User: The target is ferredoxin from Bacillales: MAKYTWVDQETCIACGACGETAPDIFDYDEEGISYVILDNNSGECQVPEEFEDDLEDAHDGCPTSSIKVSEEPFGKAEKAS

The starting minibinder is: SEAEKDALLERHIRNARAMIAIAEAIADEGVSFDEMFRRYGADPVLRRFIRYLRRHPHEIREVIRKMRRVLRLLLRRRRERRARNQ

Predicted complex (target, then binder):
């Protein structure tokens, strides 16, 4: 099943967990805020299947639920809500 | 670079410690959100965290549990990186 991911950077608290848990998916900007490497946090590219377990672990471990996971690409309305 | 990764890791550790202290002060000691903004609100990351807790007060204990797990993860990674970089 296809998986897409996006970091809500307005709620991301720069805790550092997701990049340690899923280093092939997430990295940090200069302020420590997480973003999805693959698509520069657009939410529009499918996550490679081999990283889906790491994605779920990062999603489950985020203290503020800022890592979003969907079976559909994220759109502008979804990111604005 | 490896130096940038180390600096970021140290920043994440400091943030996690402060966040646990903030959340415990609110949940266990009844310190107000206004007081936490006053004490920590100059730091944009900690201000964002306090705002999140204010908007989701029913989640504070779960946030504390997750932040403690995050801190343990970060400290383990720091030990691992120090061992590799010696």
């Amino acid at each position: 099943m296809a998986k897409y991911t996006w970091v809500d950077q307005e709620t991301c608290i720069a805790c550092g967990a997701c990049g340690e848990t899923a280093p092939d998916i997430f990295d940090y900007d200069e302020e420590g805020i997480s973003y999805v490497i693959l698509d520069n946090n657009s939410g529009e590219c499918q996550v490679p299947e081999e990283f889906e377990d790491d994605l779920e672990d990062a999603h489950d471990g985020c203290p503020t639920s800022s890592i979003k996971v969907s079976e559909e690409p994220f759109g502008k309305a979804e990111k604005a809500s | 670079s490896e130096a940038e990764k180390d600096a970021l890791l140290e920043r994440h550790i400091r943030n996690a410690r402060a966040m646990i202290a903030i959340a415990e002060a609110i949940a266990d000691e009844g310190v107000s959100f206004d007081e936490m903004f006053r004490r920590y609100g100059a730091d944009p990351v900690l201000r964002r965290f306090i705002r999140y807790l204010r908007r989701h007060p029913h989640e504070i204990r779960e946030v504390i549990r997750k932040m403690r797990r995050v801190l343990r993860l970060l400290l383990r990674r720091r030990r691992e990186r120090r061992a590799r970089n010696q």

Advisor: Every structure and outcome discussed here is a computed prediction, not a measurement.

User: Would arginine in place of the binder's His56 count as an affinity-maturing change?

Advisor: No, predicted affinity stays about flat. His56 sits in a loop with no steady target contact, and arginine only grazes target Thr11. Binder Arg48 loses its hydrogen bond to the backbone of target Cys12. The starting design remains the incumbent, the best so far, on which the next mutant is built.

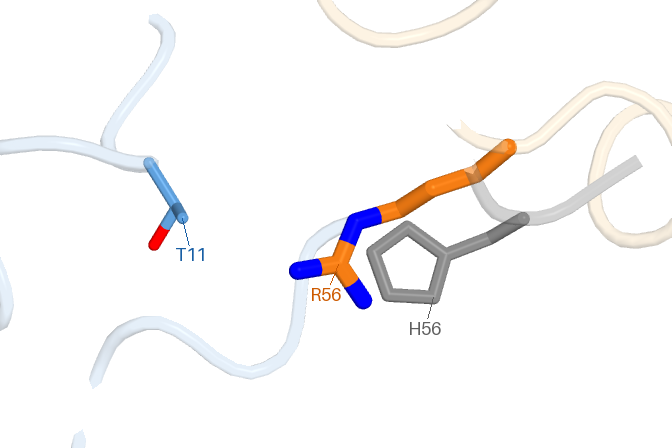
Arginine (orange) in place of binder His56 (gray), with target Thr11 (blue). Throughout, dashed lines are the polar contacts of just the one model drawn; the text counts only contacts that most of the models share.

User: Does a mutant with phenylalanine in place of Met19 and tyrosine in place of Leu73 gain or lose affinity?

Advisor: It loses predicted affinity. In the incumbent, Met19 on helix 1 rests against target Ile13, and Leu73 on helix 4 against target Ala17 and Glu20. The mutant cannot be placed reliably. The rings may be too bulky, but neither can be blamed individually.

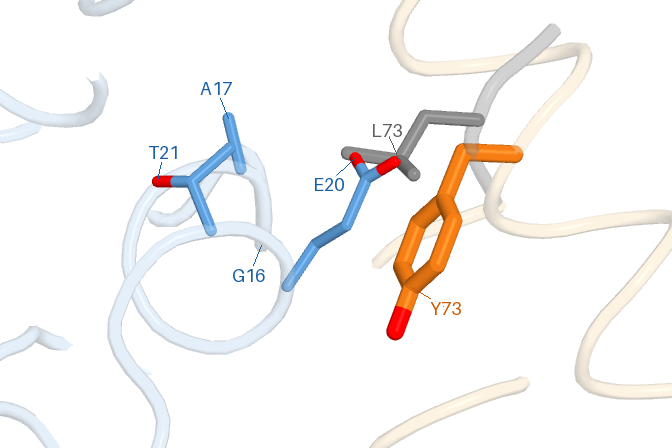
Tyrosine in place of binder Leu73, with target Gly16, Ala17, Glu20 and Thr21.

User: What is your verdict on asparagine in place of Asp43: a help, a hindrance, or neither?

Advisor: A help to predicted binding, and this mutant becomes the incumbent. Neither residue at this loop position touches the target steadily, so direct contacts do not explain the gain. Removing a negative charge may ease repulsion from this acidic target.

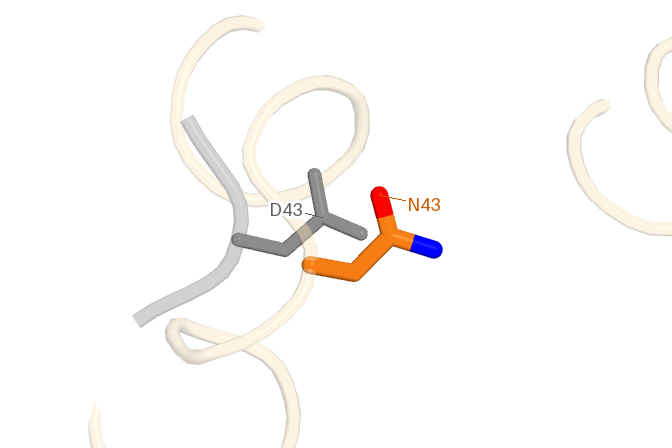
Asparagine in place of binder Asp43, with no target residue near enough to draw.

User: Do histidine in place of Leu8 and tyrosine in place of Phe49 tighten or loosen the complex?

Advisor: They loosen the modelled complex. Leu8 on helix 1 leans on target Tyr28, a contact histidine gives up. On helix 3, tyrosine meets target Ile13 as Phe49 does, while binder Leu73 leaves target Ala17. Lost nonpolar packing is a plausible cause, though the added hydroxyl could also cost something.

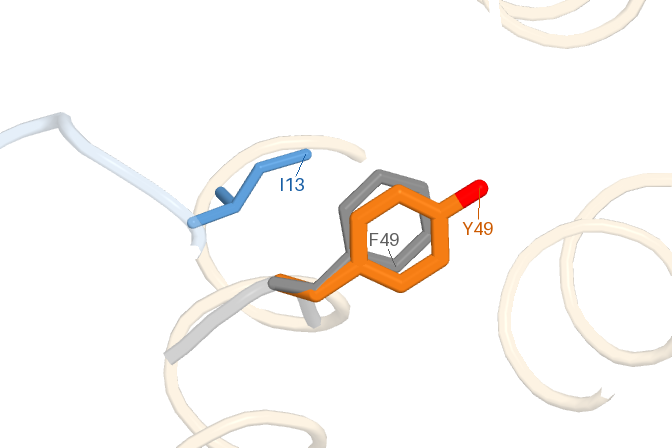
Tyrosine in place of binder Phe49, with target Ile13.

User: What happens to binding with phenylalanine in place of Val45?

Advisor: Predicted binding gets weaker. Val45 on helix 3 touches target Ala14, and the ring additionally reaches target Ile13, Glu31 and Ile33. Binder Leu74 also gains target Gly16. However, binder Arg48 loses target Ile33, and binder Tyr52 loses both target Thr11 and its hydrogen bond to the backbone of target Thr64. The larger side chain seems to make contacts at its neighbours' expense.

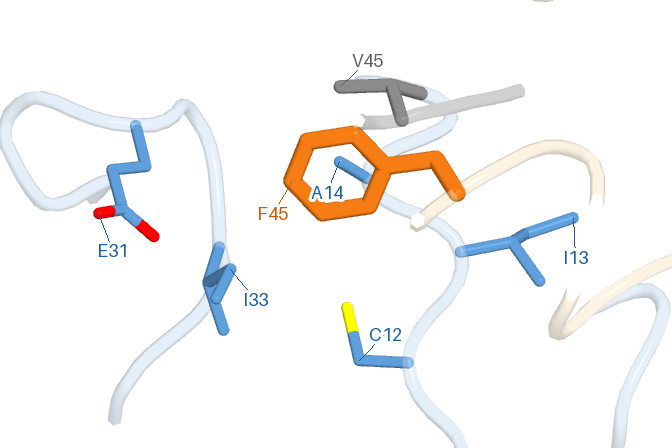
Phenylalanine in place of binder Val45, with target Ile13, Ala14, Glu31 and Ile33.

User: Would methionine in place of Leu9 and valine in place of Leu73 mature affinity?

Advisor: No, they erode predicted affinity. Methionine on helix 1 settles against target Glu20, which Leu9 only brushes. Valine, however, gives up Leu73's packing against target Ala17 and Glu20, scarcely reaching the latter. It may be too short for this position.

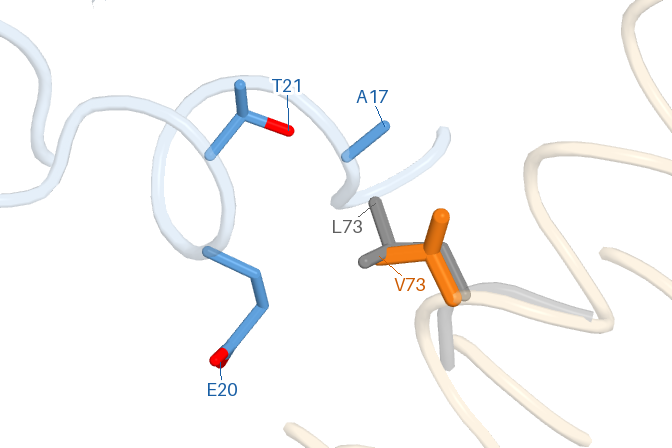
Valine in place of binder Leu73, with target Ala17, Glu20 and Thr21.

User: Is affinity gained or lost with leucine in place of Arg48 and glutamine in place of Tyr52?

Advisor: A great deal is lost in the prediction. Both sit on helix 3. Arg48 hydrogen-bonds to the backbone of target Gln9 and lies against target Ile13 and Ile33, while Tyr52 covers target Thr11 and Thr64. The mutant has no dependable docking geometry, perhaps because two neighbouring supports change at once.

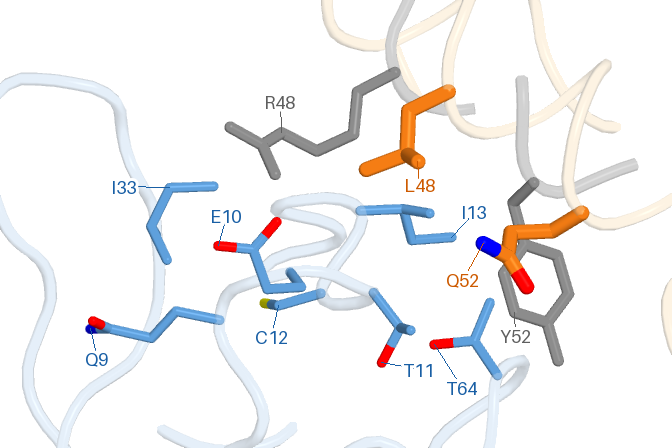
Leucine and glutamine in place of binder Arg48 and Tyr52, with target Gln9, Thr11, Ile13, Ile33 and Thr64.

User: Are leucine in place of His12 and glutamine in place of Tyr52 a help, a hindrance, or neither?

Advisor: A major hindrance to predicted binding. His12 on helix 1 fits against target Cys15, Gly16 and Tyr28, whereas leucine merely skims target Ala14, Cys15 and Gly16. Glutamine still touches target Thr11 and Thr64 but lacks tyrosine's hydrogen bond. Binder Val45, Arg48 and Leu73 also lose contacts, suggesting a disturbance across the interface.

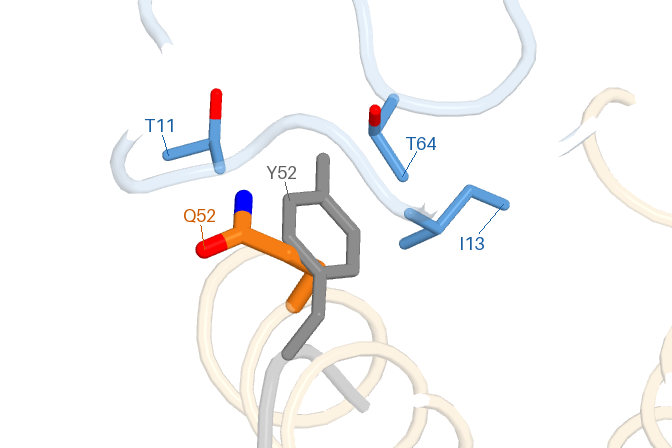
Glutamine in place of binder Tyr52, with target Thr11, Ile13 and Thr64.

User: Does the complex tighten or loosen with tryptophan in place of Arg48 and glutamate in place of Phe49?

Advisor: The modelled complex loosens greatly. Both original residues press on target Ile13, and the mutant's placement is too uncertain to describe new contacts. Glutamate beside a nonpolar side chain on an acidic target is probably unfavorable, as may be trading arginine's positive charge for a bulky ring.

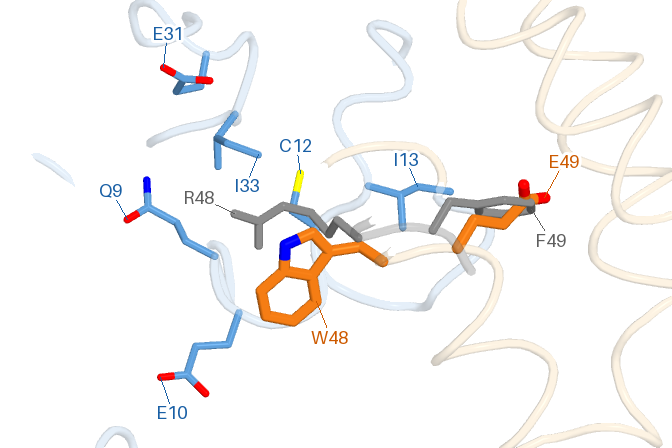
Tryptophan and glutamate in place of binder Arg48 and Phe49, with target Gln9, Ile13, Glu31 and Ile33.

User: What happens with threonine in place of Tyr52 and glutamine in place of Val70?

Advisor: Predicted binding gets much weaker. Val70 on helix 4 nestles among target Cys15, Ala17 and Pro63, a largely nonpolar patch that may not suit glutamine. Threonine probably lacks tyrosine's reach toward target Thr11 and Thr64. No trustworthy arrangement emerges to check either idea.

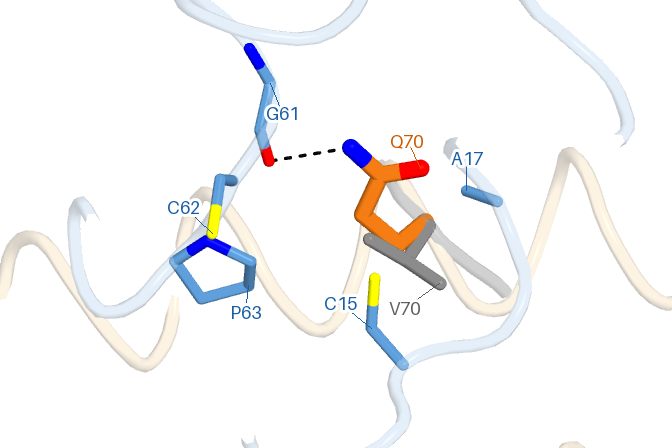
Glutamine in place of binder Val70, with target Cys15, Ala17 and Pro63.

User: Would isoleucine in place of Arg48 and methionine in place of Lys66 be affinity-maturing?

Advisor: No, computed affinity erodes. Isoleucine touches target Thr11 instead of arginine's partners. On helix 4, methionine keeps target Pro63 and adds target Gly61, but cannot reproduce lysine's hydrogen bond to the backbone of target Cys62. Contacts elsewhere shift both ways. Losing two positive hydrogen-bond donors plausibly outweighs the new packing.

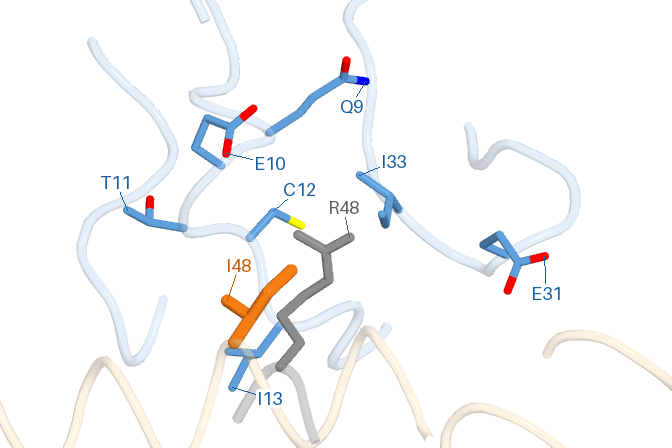
Isoleucine in place of binder Arg48, with target Gln9, Thr11, Ile13 and Ile33.

User: Does the mutant with isoleucine in place of Met19 gain or lose affinity against the incumbent?

Advisor: It loses predicted affinity. Both residues touch target Ile13, and binder His12 and Asn15 even gain hydrogen bonds to the target backbone. Yet binder Arg48 loses target Gln9 and Ile33, and binder Tyr52 loses target Thr11. Exchanging flexible methionine for a branched side chain may shift how helix 3 sits.

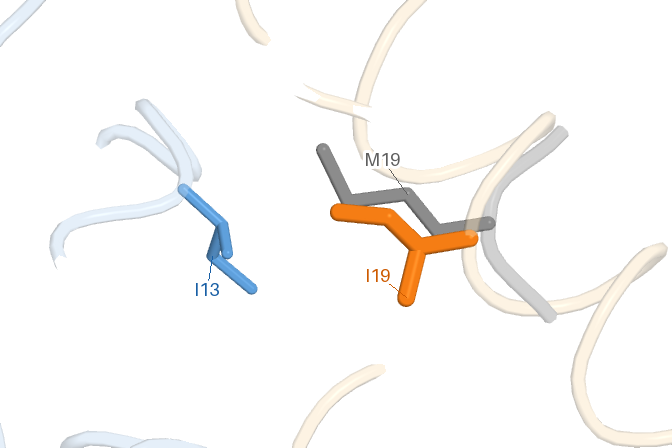
Isoleucine in place of binder Met19, with target Ile13.

User: What is the verdict on phenylalanine in place of Val45 with isoleucine in place of Arg69?

Advisor: A hindrance, according to the prediction. The ring extends beyond target Ala14 to target Glu31 and Ile33, while position 69 on helix 4 has no steady contact either way. Despite some gains elsewhere, binder Arg48 and Tyr52 again lose packing, and binder Met67 leaves target Cys15. This resembles phenylalanine's effect alone.

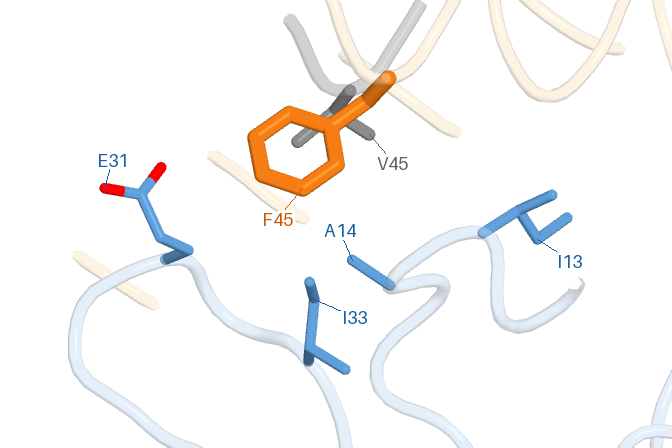
Phenylalanine in place of binder Val45, with target Ile13, Ala14, Glu31 and Ile33.

User: Do leucine in place of Met19 and phenylalanine in place of Arg48 tighten or loosen the complex?

Advisor: They loosen it in the model. Leucine keeps the contact with target Ile13. Phenylalanine meets target Thr11 and Ile13 but cannot donate arginine's hydrogen bond, and binder Tyr52 loses part of its hold. Although other contacts form, nonpolar bulk again seems a poor substitute for arginine, with leucine's share unresolved.

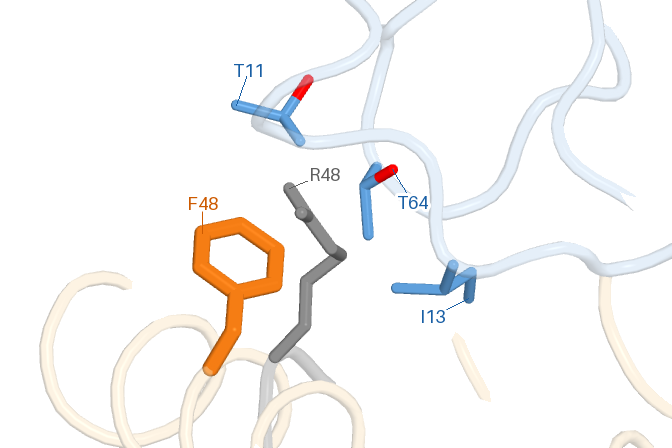
Phenylalanine in place of binder Arg48, with the old binder overlaid on the new pose beside target Thr11, Ile13 and Thr64.

User: What happens to binding with arginine in place of Phe49?

Advisor: It is predicted to get much weaker. Phe49 lies against target Ile13, and the mutant finds no convincing position on the target. This single replacement suggests that the spot needs a nonpolar side chain, however attractive positive charge might seem against an acidic protein.

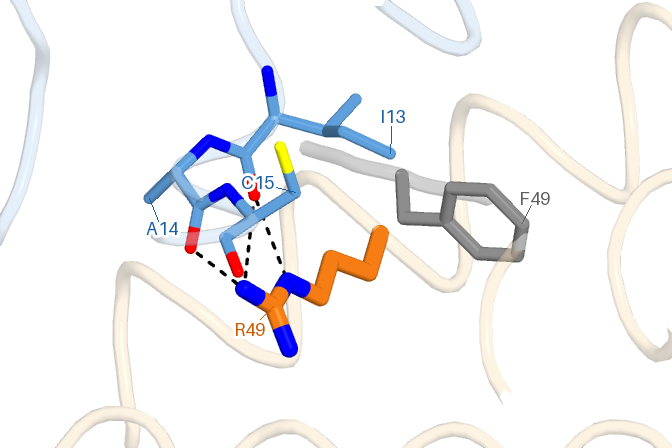
Arginine in place of binder Phe49, with target Ile13, Ala14 and Cys15.

User: Would tyrosine in place of Met19 and serine in place of Val70 mature affinity?

Advisor: No, they erode expected affinity. Tyrosine stays against target Ile13 and adds a hydrogen bond to its backbone, but serine only skims valine's partners, target Cys15, Ala17 and Pro63. Binder Val45 and Arg48 lose contacts while His12 and Leu74 gain them. An underfilled nonpolar patch may be responsible, though the replacements are not separated.

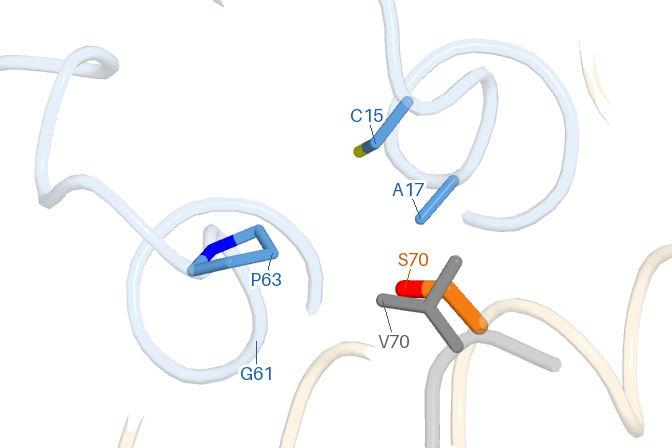
Serine in place of binder Val70, with target Cys15, Ala17, Gly61 and Pro63.

User: Does alanine in place of Arg55 bring a gain or a loss of affinity?

Advisor: Neither gain nor loss is predicted, so the incumbent stays. This helix 3 position has no lasting target contact with either residue. Binder Arg48 picks up a hydrogen bond to the backbone of target Glu10, without evident benefit.

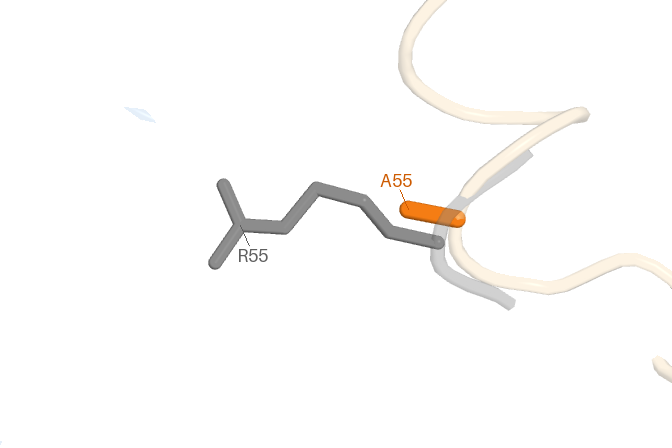
Alanine in place of binder Arg55, with no target residue near enough to draw.

User: Are arginine in place of Asp28 and phenylalanine in place of Leu74 a help, a hindrance, or neither?

Advisor: A large help to predicted binding, making this mutant the incumbent. Leu74 on helix 4 only brushes target Cys15, Gly16 and Glu20, whereas phenylalanine lies firmly against target Gly16, Ala17 and Glu20. Binder Met19 gains target Cys15 as binder His12 and Val70 lose it, and binder Tyr52 gives up its hydrogen bond.

The ring may fill space over the small glycine and alanine. Position 28 on helix 1 makes no steady contact before or after, but reversing its charge could attract the acidic target from a distance. Neither replacement can take sole credit.

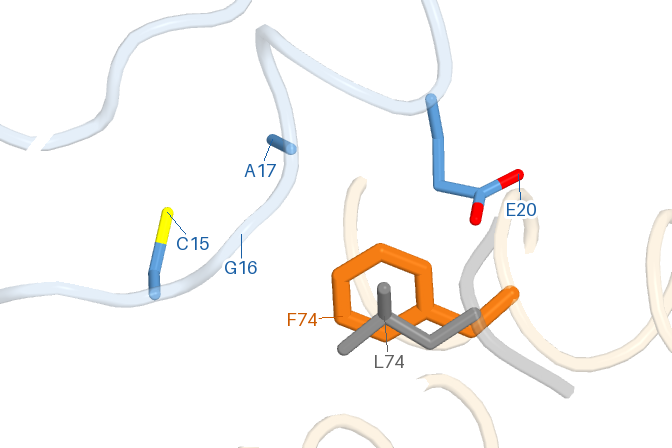
Phenylalanine in place of binder Leu74, with target Cys15, Gly16, Ala17 and Glu20.

User: Do arginine in place of Glu29 and leucine in place of Arg51 tighten or loosen the complex?

Advisor: Neither; the modelled complex is about as tight as before, and the incumbent stays. Position 29 on helix 1 and position 51 on helix 3 lack steady target contacts in both designs. A more positive binder is apparently not always a better one.

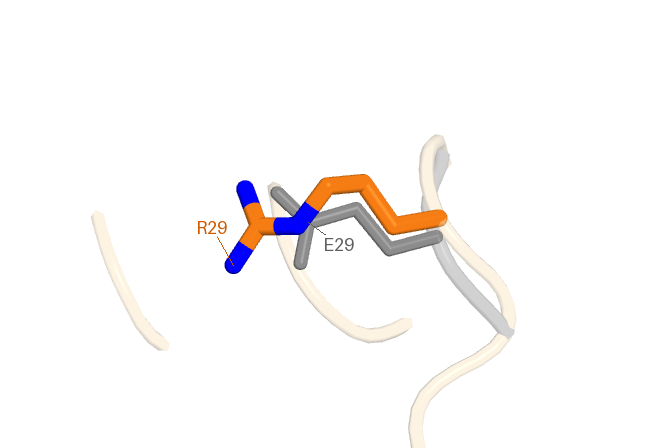
Arginine in place of binder Glu29, with no target residue near enough to draw.

User: Which design is best overall?

Advisor: The one carrying arginine in place of Asp28, asparagine in place of Asp43 and phenylalanine in place of Leu74. Its predicted binding is far better than the starting design's, and its interface is modelled with confidence.

Its sequence is: SEAEKDALLERHIRNARAMIAIAEAIAREGVSFDEMFRRYGANPVLRRFIRYLRRHPHEIREVIRKMRRVLRLFLRRRRERRARNQ

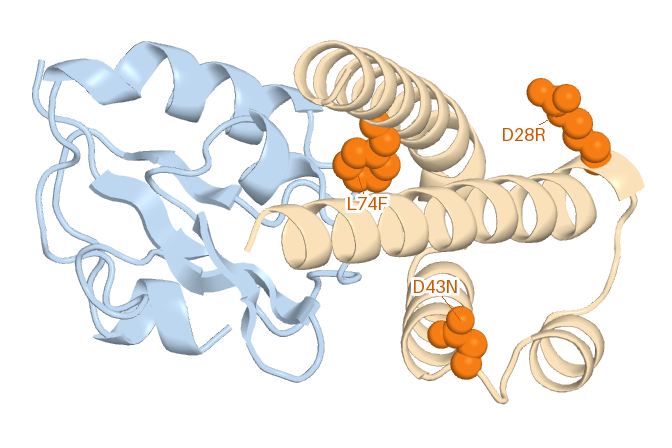
The whole final complex, with the target pale blue, the binder pale orange and side chains that differ from the start as orange spheres.

User: What does this target want from a binder?

Advisor: The predictions favor closely fitted, mostly nonpolar cover over the target's Ile13 to Ala17 stretch and Pro63. That means binder Phe49 against target Ile13, compact Val45 against target Ala14, Met19 and Met67 against target Cys15, and Val70 against target Ala17 and Pro63. The best design also lays the binder's aromatic Phe74 over target Gly16 and Ala17, while binder Leu8 and His12 cover target Tyr28.

Around that core, they favor long, positive hydrogen-bond donors: binder Arg48 and Lys66 reach the target backbone, and binder Arg77 forms a salt bridge with target Glu20. Binder Tyr52 supplies a ring against target Thr11, Ile13 and Thr64, though its hydrogen bond appears dispensable. Removing acidic residues outside the interface can help, depending on the position.

On the binder, single replacements argue against arginine at 49, a bulky ring at 45 and isoleucine at 19. Paired replacements argue, less directly, against polar residues at 70 and against giving up Arg48 or Tyr52. Above all, the predictions favor adding contact where the fit is loose while preserving the packing of helix 3.